# Side-chain substitutions in a minibinder modelled against RuvC

A binder at this site on RuvC, an alphaproteobacterial crossover junction endodeoxyribonuclease, faces a mixed chemical problem. Strands offer backbone hydrogen bonds, while the surrounding helices place apolar side chains among histidines and charged groups that are costly to bury unpaired. All structures and binding effects here were computed, and none of the binders was made or assayed.

Target sequence: MGWGVIEKHGSRLSFIGCGVVNSAGDDLAERLLSLHHGLTEVLRAYAPETAAVEQTFVNKDAVATLKLGQARGIALLVPAQFGLGVAEYAPNKVKKTVVGVGHASKDQIKHMVKMQLPSADVSKADAADALAIAICHAHHHTYAAMTLARTGS

Starting binder, 89 residues: QEEEELEEMRELIAEYPGFFLLFERAAKLPGDKGKKLIMKAMNLDEEEYETYLYYYDKYYPYYLEYKELLDEEDRRRGRRRRFLAISVQ

Folding the sequences together gives this model.
Amino acid sequence: MGWGVIEKHGSRLSFIGCGVVNSAGDDLAERLLSLHHGLTEVLRAYAPETAAVEQTFVNKDAVATLKLGQARGIALLVPAQFGLGVAEYAPNKVKKTVVGVGHASKDQIKHMVKMQLPSADVSKADAADALAIAICHAHHHTYAAMTLARTGS
Amino acid sequence: QEEEELEEMRELIAEYPGFFLLFERAAKLPGDKGKKLIMKAMNLDEEEYETYLYYYDKYYPYYLEYKELLDEEDRRRGRRRRFLAISVQ
């Protein structure tokens, strides 16, 4: 489970942190508890104001699909326990926002993440993917908030 | 009507921030190095590059205006926001 935290100040993005939460344990309950604890520590350490995940697609491998759904449940639950809503973005929307095209390779995404967050360590793929989602979220959330403020006045 | 067009332009810009950043940085490179950077970063052929260059030139004034709008709001109200994202693999 990769995670990324960024900060937006006006038109600028700043890297705050990124990493991977590993599941540990021999049974499912231990592995889920491990993910929950690791993600809870991320929320405590960084105190984000909003959260996002990428939308998932059904996989032909039923075991992989089930494991993905279980991990995704933790990714939704922990931010909710901190009172945060969780936005969801389609993979092609993340790529479009970050690279400029909806079909981008992992290397293209990693390159553009580093360009937008120069101080970020993008060596771990799961963390780089999370930072791409965070960039997407920051831009779209900021636009939506600005639009609401203009129409709400 | 002009306000509706401006809002449509802002929405479009918010969809493609990586594109504008890439072209803006590429414009600072000498010769054809910027063009080569863009084509590699976005995996474009010559025709696609010319198409994206056309849109960049068309929307760049609006991109600058949008950035200034965000920066003016920040100078006036001083809001920093932290965004978490989670990648589930």
């Amino acid at each position: 489970m990769g995670w990324g935290v960024i900060e937006k100040h006006g038109s600028r993005l700043s890297f705050i942190g990124c990493g991977v939460v590993n599941s540990a344990g021999d049974d499912l309950a231990e592995r889920l508890l491990s993910l929950h604890h690791g993600l809870t520590e991320v929320l405590r350490a960084y105190a984000p104001e909003t959260a996002a995940v990428e939308q998932t697609f059904v996989n032909k491998d039923a075991v992989a699909t089930l494991k993905l759904g279980q991990a995704r449940g933790i990714a939704l639950l922990v931010p909710a326990q901190f009172g945060l809503g969780v936005a969801e973005y389609a993979p092609n929307k993340v790529k479009k926002t970050v690279v400029g095209v909806g079909h981008a390779s992992k290397d293209q995404i990693k390159h553009m993440v580093k360009m937008q967050l120069p101080s970020a360590d993008v060596s771990k793929a799961d963390a780089a993917d999370a930072l791409a989602i965070a960039i997407c979220h920051a831009h779209h959330h900021t636009y939506a908030a600005m639009t609401l403020a203009r129409t709400g006045s | 009507q002009e306000e509706e067009e401006l809002e449509e332009m802002r929405e479009l810009i918010a969809e493609y921030p990586g594109f504008f950043l890439l072209f803006e940085r590429a414009a600072k490179l000498p010769g054809d190095k910027g063009k080569k950077l863009i084509m590699k970063a976005m995996n474009l052929d010559e025709e696609e590059y010319e198409t994206y260059l056309y849109y960049y030139d068309k929307y760049y004034p609006y991109y600058l205006e949008y950035k200034e709008l965000l920066d003016e709001e920040d100078r006036r109200r001083g809001r920093r926001r932290r965004f978490l994202a989670i990648s589930v693999q």

The starting model had three helices and a C-terminal strand paired with target strands. All mutations were in the binder. Each mutant was built from and compared with the reference, the best design up to that point.

## Pro17→Ala and Glu73→Phe

Pro17, in helix 1, lay against target Thr97 and His139; Glu73, in helix 3, had no lasting target contact. Predicted binding was improved, and the mutant became the reference. Ala17 retained only His139, while Phe73 covered target Met146 and Ala149. Binder Glu15 gained a backbone hydrogen bond to target Thr97. Either burial of the new ring or relief of proline's backbone constraint could have helped.

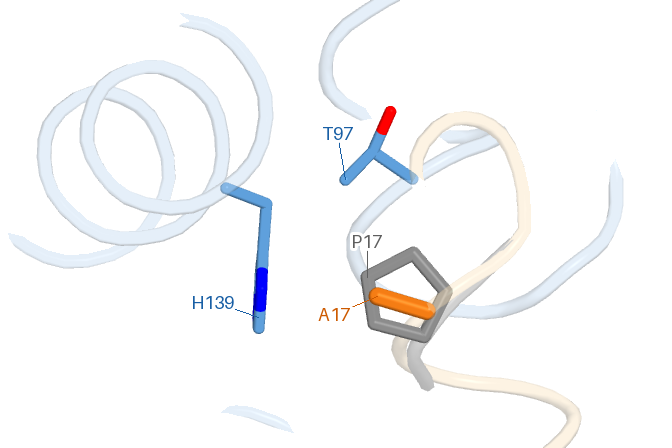
Pro17→Ala beside target Thr97 and His139, with the old side chain gray, the new one orange and target residues blue. Each close-up shows one of several predicted models, with close polar atoms joined by dashes; the text counts only contacts that most of the models share.

## Phe19→Ala and Ile86→Leu

Phe19, in helix 1, only grazed target Val99 and Gly100. Ile86, in the strand, contacted target Met1, Leu39 and Ala75. The mutant was superior by the score and replaced the reference. Ala19 remained peripheral, but Leu86 additionally reached target Trp3 and Val53, suggesting that branching farther from the backbone suited this apolar pocket. Binder Tyr52 also gained a hydrogen bond to the target Gly100 backbone.

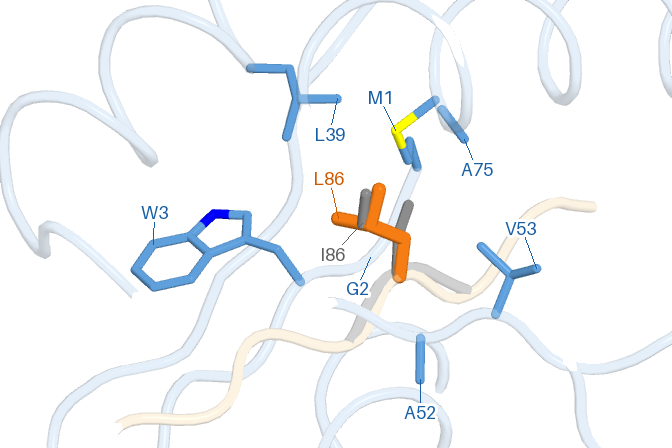
Ile86→Leu among target Met1, Trp3, Leu39, Val53 and Ala75.

## Leu22→Ile and Asp74→Ser

Leu22, in helix 1, rested on target Met112 and Met115. Asp74, in helix 3, touched target His9 and Gly10 and hydrogen-bonded to the latter's backbone. The pair was predicted to destabilize the complex. Ile22 kept both methionines, and Ser74 hydrogen-bonded to His9 and Gly10 but no longer packed against them. Helix 1 lost contact with target His140 and Tyr143, perhaps because a β-branched residue seated it less well.

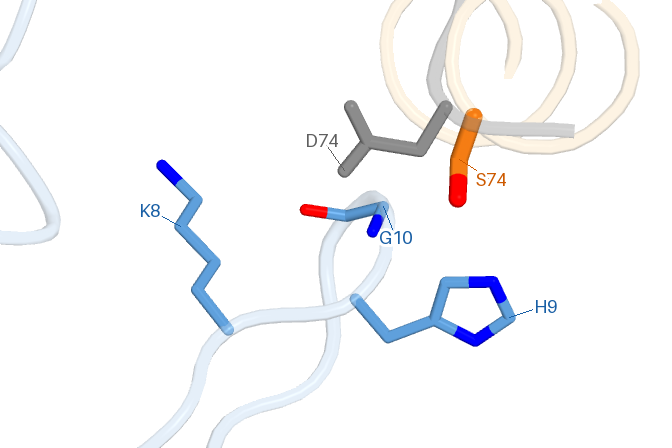
Asp74→Ser near target Lys8, His9 and Gly10.

## Glu15→His and Leu70→Pro

Glu15, in helix 1, formed salt bridges with target Lys93 and Lys96 and backbone hydrogen bonds with Thr97. Leu70, in helix 3, touched target Gly10, Ser11 and Met146. Predicted binding was greatly reduced. His15 stayed beside the lysines without those polar interactions, and Pro70 made no stable contact. Lost charge pairing and a helix distorted by proline were both plausible causes.

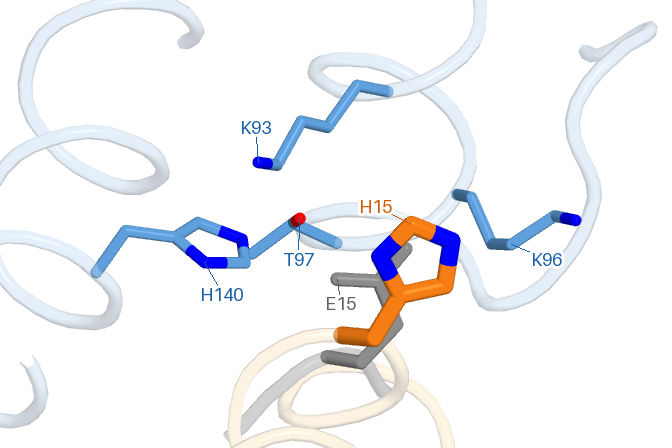
Glu15→His with target Lys93, Lys96, Thr97 and His140.

## Glu3→Gln and Met42→Arg

Glu3, in helix 1, paired with target Arg150, and Met42, in helix 2, lay over target Gly100. The mutant was inferior by the score. Neutral Gln3 lost the salt bridge. Arg42 added target Val99, but binder Tyr52 lost its hydrogen bond to Gly100. The broken ion pair, or a charge placed against apolar surface, may have been responsible.

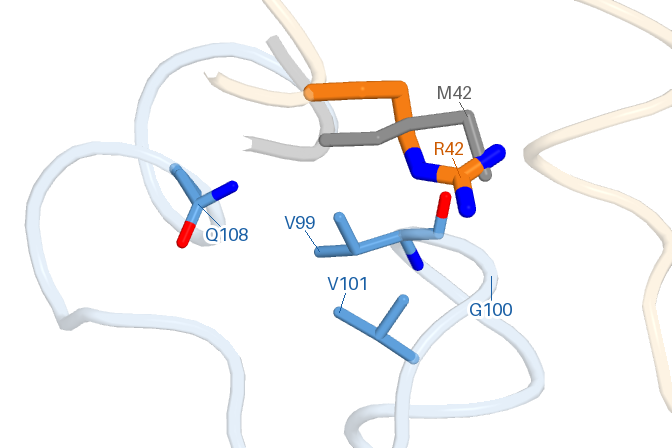
Met42→Arg near target Val99, Gly100, Val101 and Gln108.

## Tyr52→Ile and Val88→Ala

Tyr52, in helix 3, hydrogen-bonded to the target Gly100 backbone; Val88, just beyond the strand, sat against target Ala71 and Arg72. These mutations were predicted to destabilize the complex strongly. Ile52, lacking a hydroxyl, made no persistent contact, and Ala88 merely brushed the target helix. Each apparently removed an anchor, although their shares could not be separated.

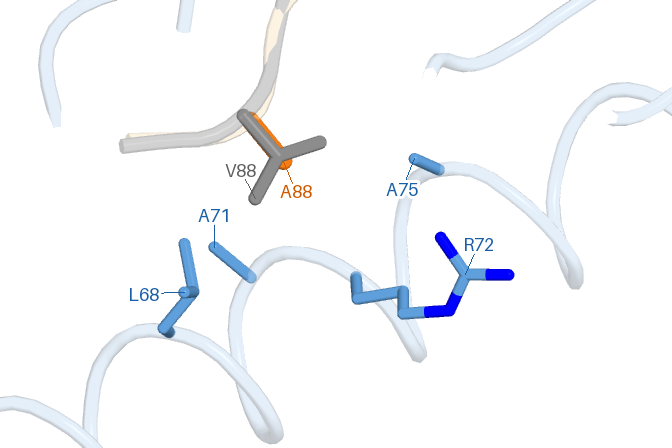
Val88→Ala facing target Leu68, Ala71, Arg72 and Ala75.

## Arg10→Glu and Leu86→Ile

Arg10, in helix 1, touched target Tyr143 and lay near the like charge of target Arg150. Leu86 occupied the pocket that included target Trp3 and Val53. Predicted binding was reduced. Glu10 formed a salt bridge with Arg150, but Ile86 lost Trp3 and Val53, and binder Glu7 lost hydrogen bonds to target Tyr143 and Thr147. The result fitted a preference for leucine at 86, though charge reversal may have carried its own cost.

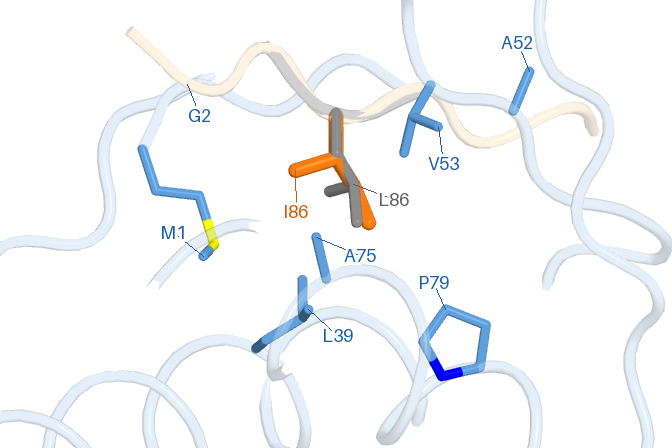
Leu86→Ile with target Met1, Leu39, Val53 and Ala75.

## Tyr16→Asp and Leu86→Glu

Tyr16, in helix 1, lay across target Lys96 and Gly100, while Leu86 filled its apolar pocket. By the score, this mutant was far inferior. Asp16 exchanged aromatic packing for a salt bridge with Lys96. Glu86 kept its backbone pairing but lost target Met1 and Trp3. Burying a carboxylate among target Leu39, Val53 and Ala75 was probably expensive.

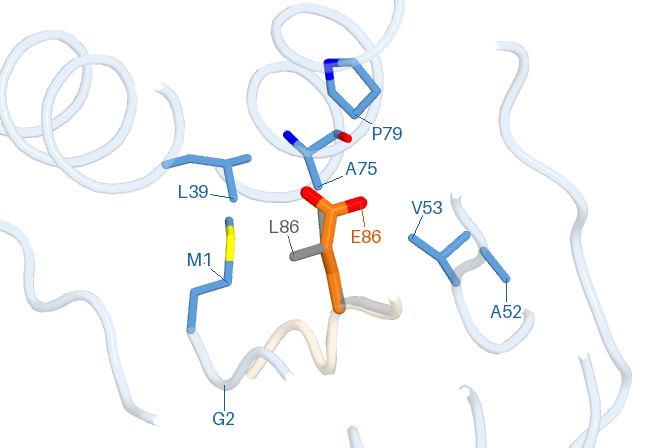
Leu86→Glu among target Met1, Leu39, Val53 and Ala75.

## Leu22→Gln and Leu70→Phe

Leu22 contacted target Met112 and Met115, and Leu70 sat between the target Gly10–Ser11 loop and Met146. A large reduction in binding was predicted. Gln22 hydrogen-bonded to the target Val99 backbone but left Met115. Phe70 reached target Lys8 and Thr142 and lost Ser11. The new contacts seemingly did not offset a polar amide on an apolar patch, an ill-fitting ring, or both.

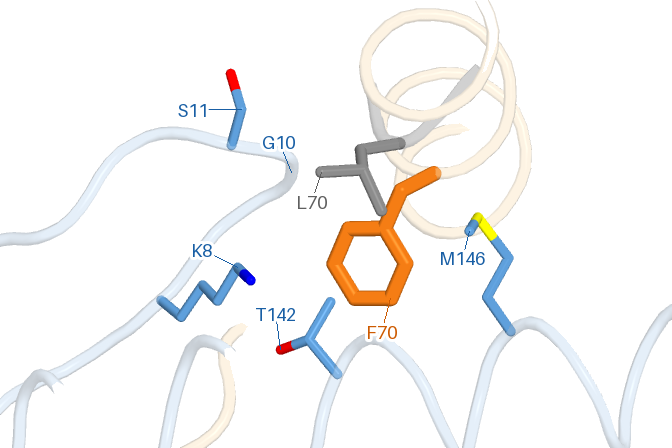
Leu70→Phe with target Lys8, Gly10, Ser11, Thr142 and Met146.

## Ala14→Met and Ile38→Val

Ala14, in helix 1, touched only target Tyr143; Ile38, in helix 2, made no sustained target contact. The pair was predicted to stabilize the complex and was carried forward as the reference. Met14 spanned target His139, His140 and Tyr143, whereas Val38 stayed off the interface. A flexible apolar chain covering these rings was the likelier explanation, although an indirect effect of Val38 remained possible.

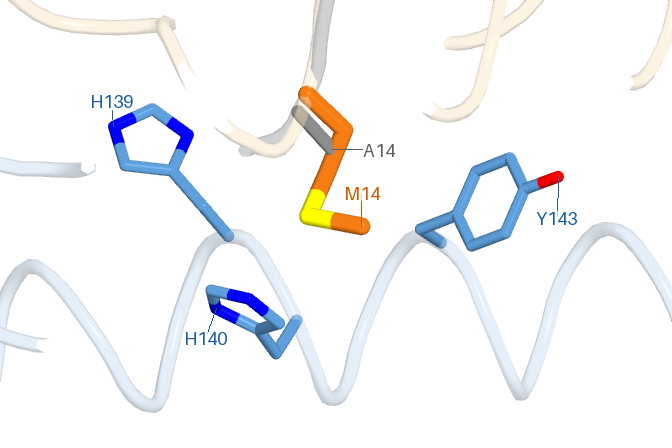
Ala14→Met beside target His139, His140 and Tyr143.

## Met14→Ala and Val88→Ile

Met14 covered target His139, His140 and Tyr143, and Val88 touched target Leu68, Ala71 and Arg72. Predicted binding was reduced. Ala14 gave up both histidines, while Ile88 traded Leu68 for target Ala75. This supported a role for the long side chain at 14 without excluding a poorer fit at 88.

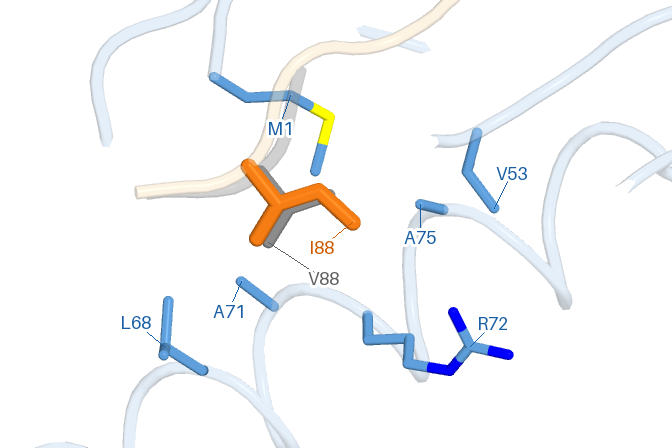
Val88→Ile near target Leu68, Ala71, Arg72 and Ala75.

## Glu3→Arg and Ala85→Met

Glu3 formed its salt bridge with target Arg150; Ala85, in the strand, faced target Ile133 and Ala134. The mutant proved inferior by the score. Arg3 had no stable partner, as expected opposite another arginine. Met85 added target Ala130, but neighbouring binder Leu84 lost target Val5, suggesting that extra bulk disturbed the strand.

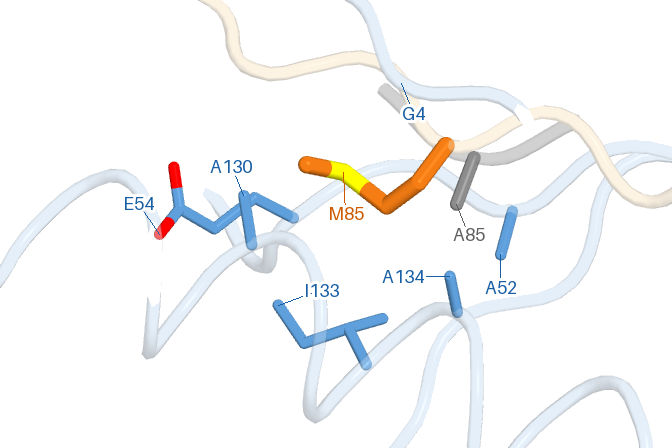
Ala85→Met with target Gly4, Ala130, Ile133 and Ala134.

## Glu11→Asp and Ala41→Gly

Glu11, in helix 1, lay against target Tyr143, and the backbone of Ala41, in helix 2, hydrogen-bonded to target Gln108. The mutations were predicted to destabilize the complex. Both interactions survived, and Asp11 added a backbone hydrogen bond to Tyr143, so the contacts offered little explanation. The lower helix propensities of aspartate and glycine may have mattered.

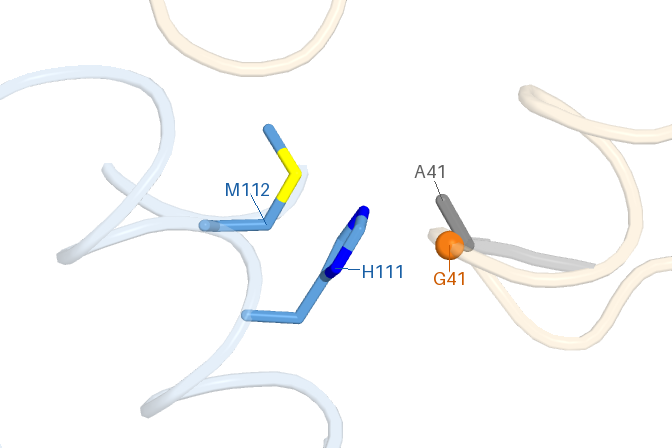
Ala41→Gly near target His111 and Met112.

## Arg80→Glu and Ser87→Ala

Arg80, in the loop before the strand, touched target His9 and formed a salt bridge with target Glu7. Ser87, in the strand, contacted target Gly2, Asp129 and Ala130. Predicted binding was essentially unchanged, and the reference was retained. Glu80 lost both partners and only skimmed target Glu49, while Ala87 preserved the serine's contacts. Unless opposing effects cancelled, neither that salt bridge nor the hydroxyl contributed much.

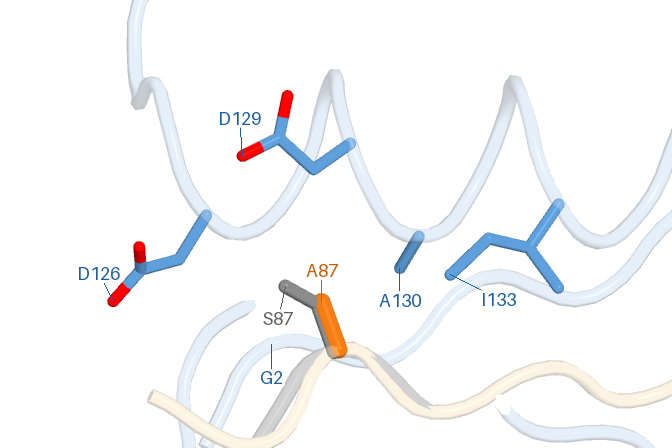
Ser87→Ala with target Gly2, Asp129 and Ala130.

## Phe83→Ile and Ala85→Leu

In the strand, Phe83 contacted target Lys8, Thr50, His137, Ala138 and His141, and Ala85 faced target Ile133 and Ala134. Predicted binding was reduced. Ile83 gained packing on target Ile6 and Ala134 but lost Lys8 and His141. Leu85 added target Ala52 and Ala130, and binder Leu84 again lost target Val5. Crowding at 85 would fit both enlargements tried there, although removing the ring could also have contributed.

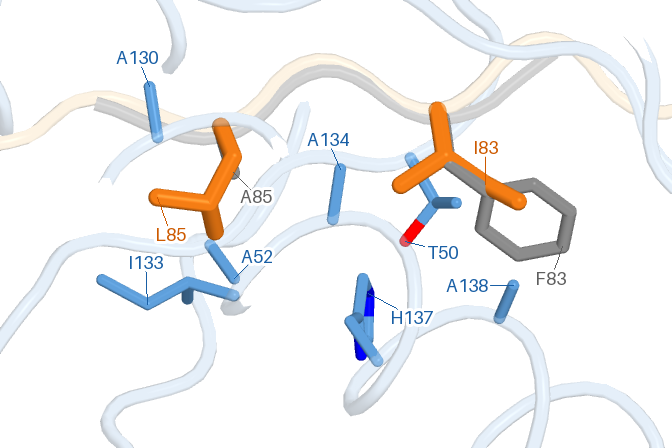
Phe83→Ile and Ala85→Leu among target Thr50, Ala130, Ile133, Ala134, His137 and Ala138.

## Leu69→Met and Phe73→Leu

In helix 3, Leu69 made only glancing contact with target Met146 and Arg150, while Phe73 covered target Ala145, Met146 and Ala149. This mutant was inferior by the score. Met69 settled against Met146, but Leu73 lost both alanines. A broad ring probably covered this surface better than a shorter aliphatic chain.

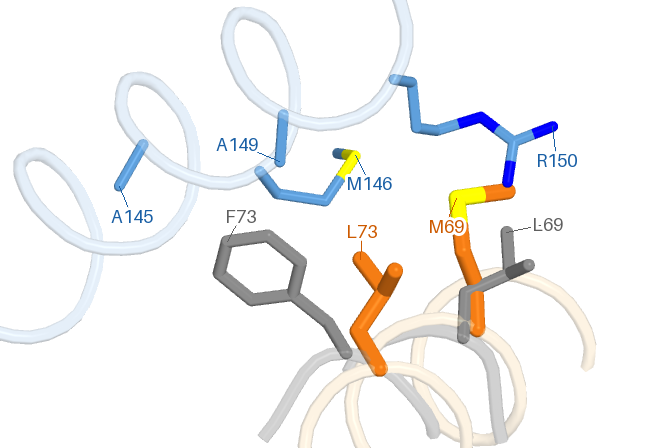
Phe73→Leu and Leu69→Met with target Ala145, Met146, Ala149 and Arg150.

## The resulting design

The best design carried Ala14→Met, Pro17→Ala, Phe19→Ala, Ile38→Val, Glu73→Phe and Ile86→Leu. It was far superior to the starting binder by the score, and its interface was predicted with confidence.

Final binder: QEEEELEEMRELIMEYAGAFLLFERAAKLPGDKGKKLVMKAMNLDEEEYETYLYYYDKYYPYYLEYKELLDEFDRRRGRRRRFLALSVQ

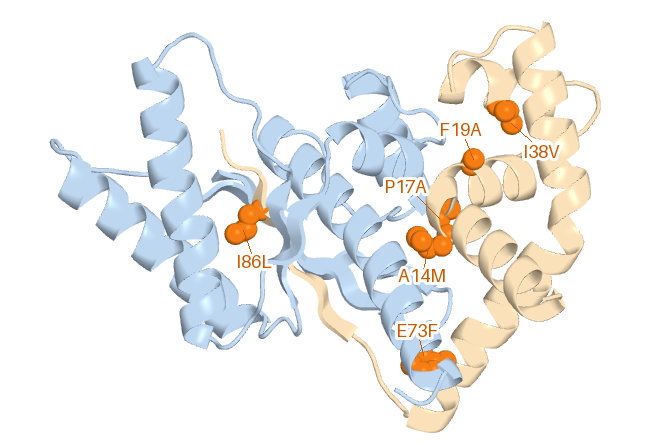
The final complex, with the target pale blue, the binder pale orange and side chains that differ from the start as orange spheres.

## What the predictions favored at this site

Because mutations came in pairs, preferences at single positions remained inferences. The interface rested on binder residues 81–87, whose backbone paired with target strands on both sides. Here the predictions favored an aromatic ring at 83, a small residue at 85, leucine at 86 in the pocket lined by target Trp3, Leu39 and Val53, and valine at 88.

On the helices, they favored apolar side chains matched to the surface: Met14 over target His139, His140 and Tyr143, Leu22 on target Met112 and Met115, Leu70 beside target Met146, and Phe73 across target Ala145, Met146 and Ala149. They also favored retaining Glu3 and Glu15 opposite target Arg150 and Lys96, and Tyr16 and Tyr52 near target Gly100. Positions 80 and 87 appeared more tolerant.

The predictions argued against charged or polar groups on apolar patches, added bulk at 85, and the introduction of helix-weakening residues. An extra salt bridge or hydrogen bond was no guarantee of better predicted binding, particularly when existing packing was lost.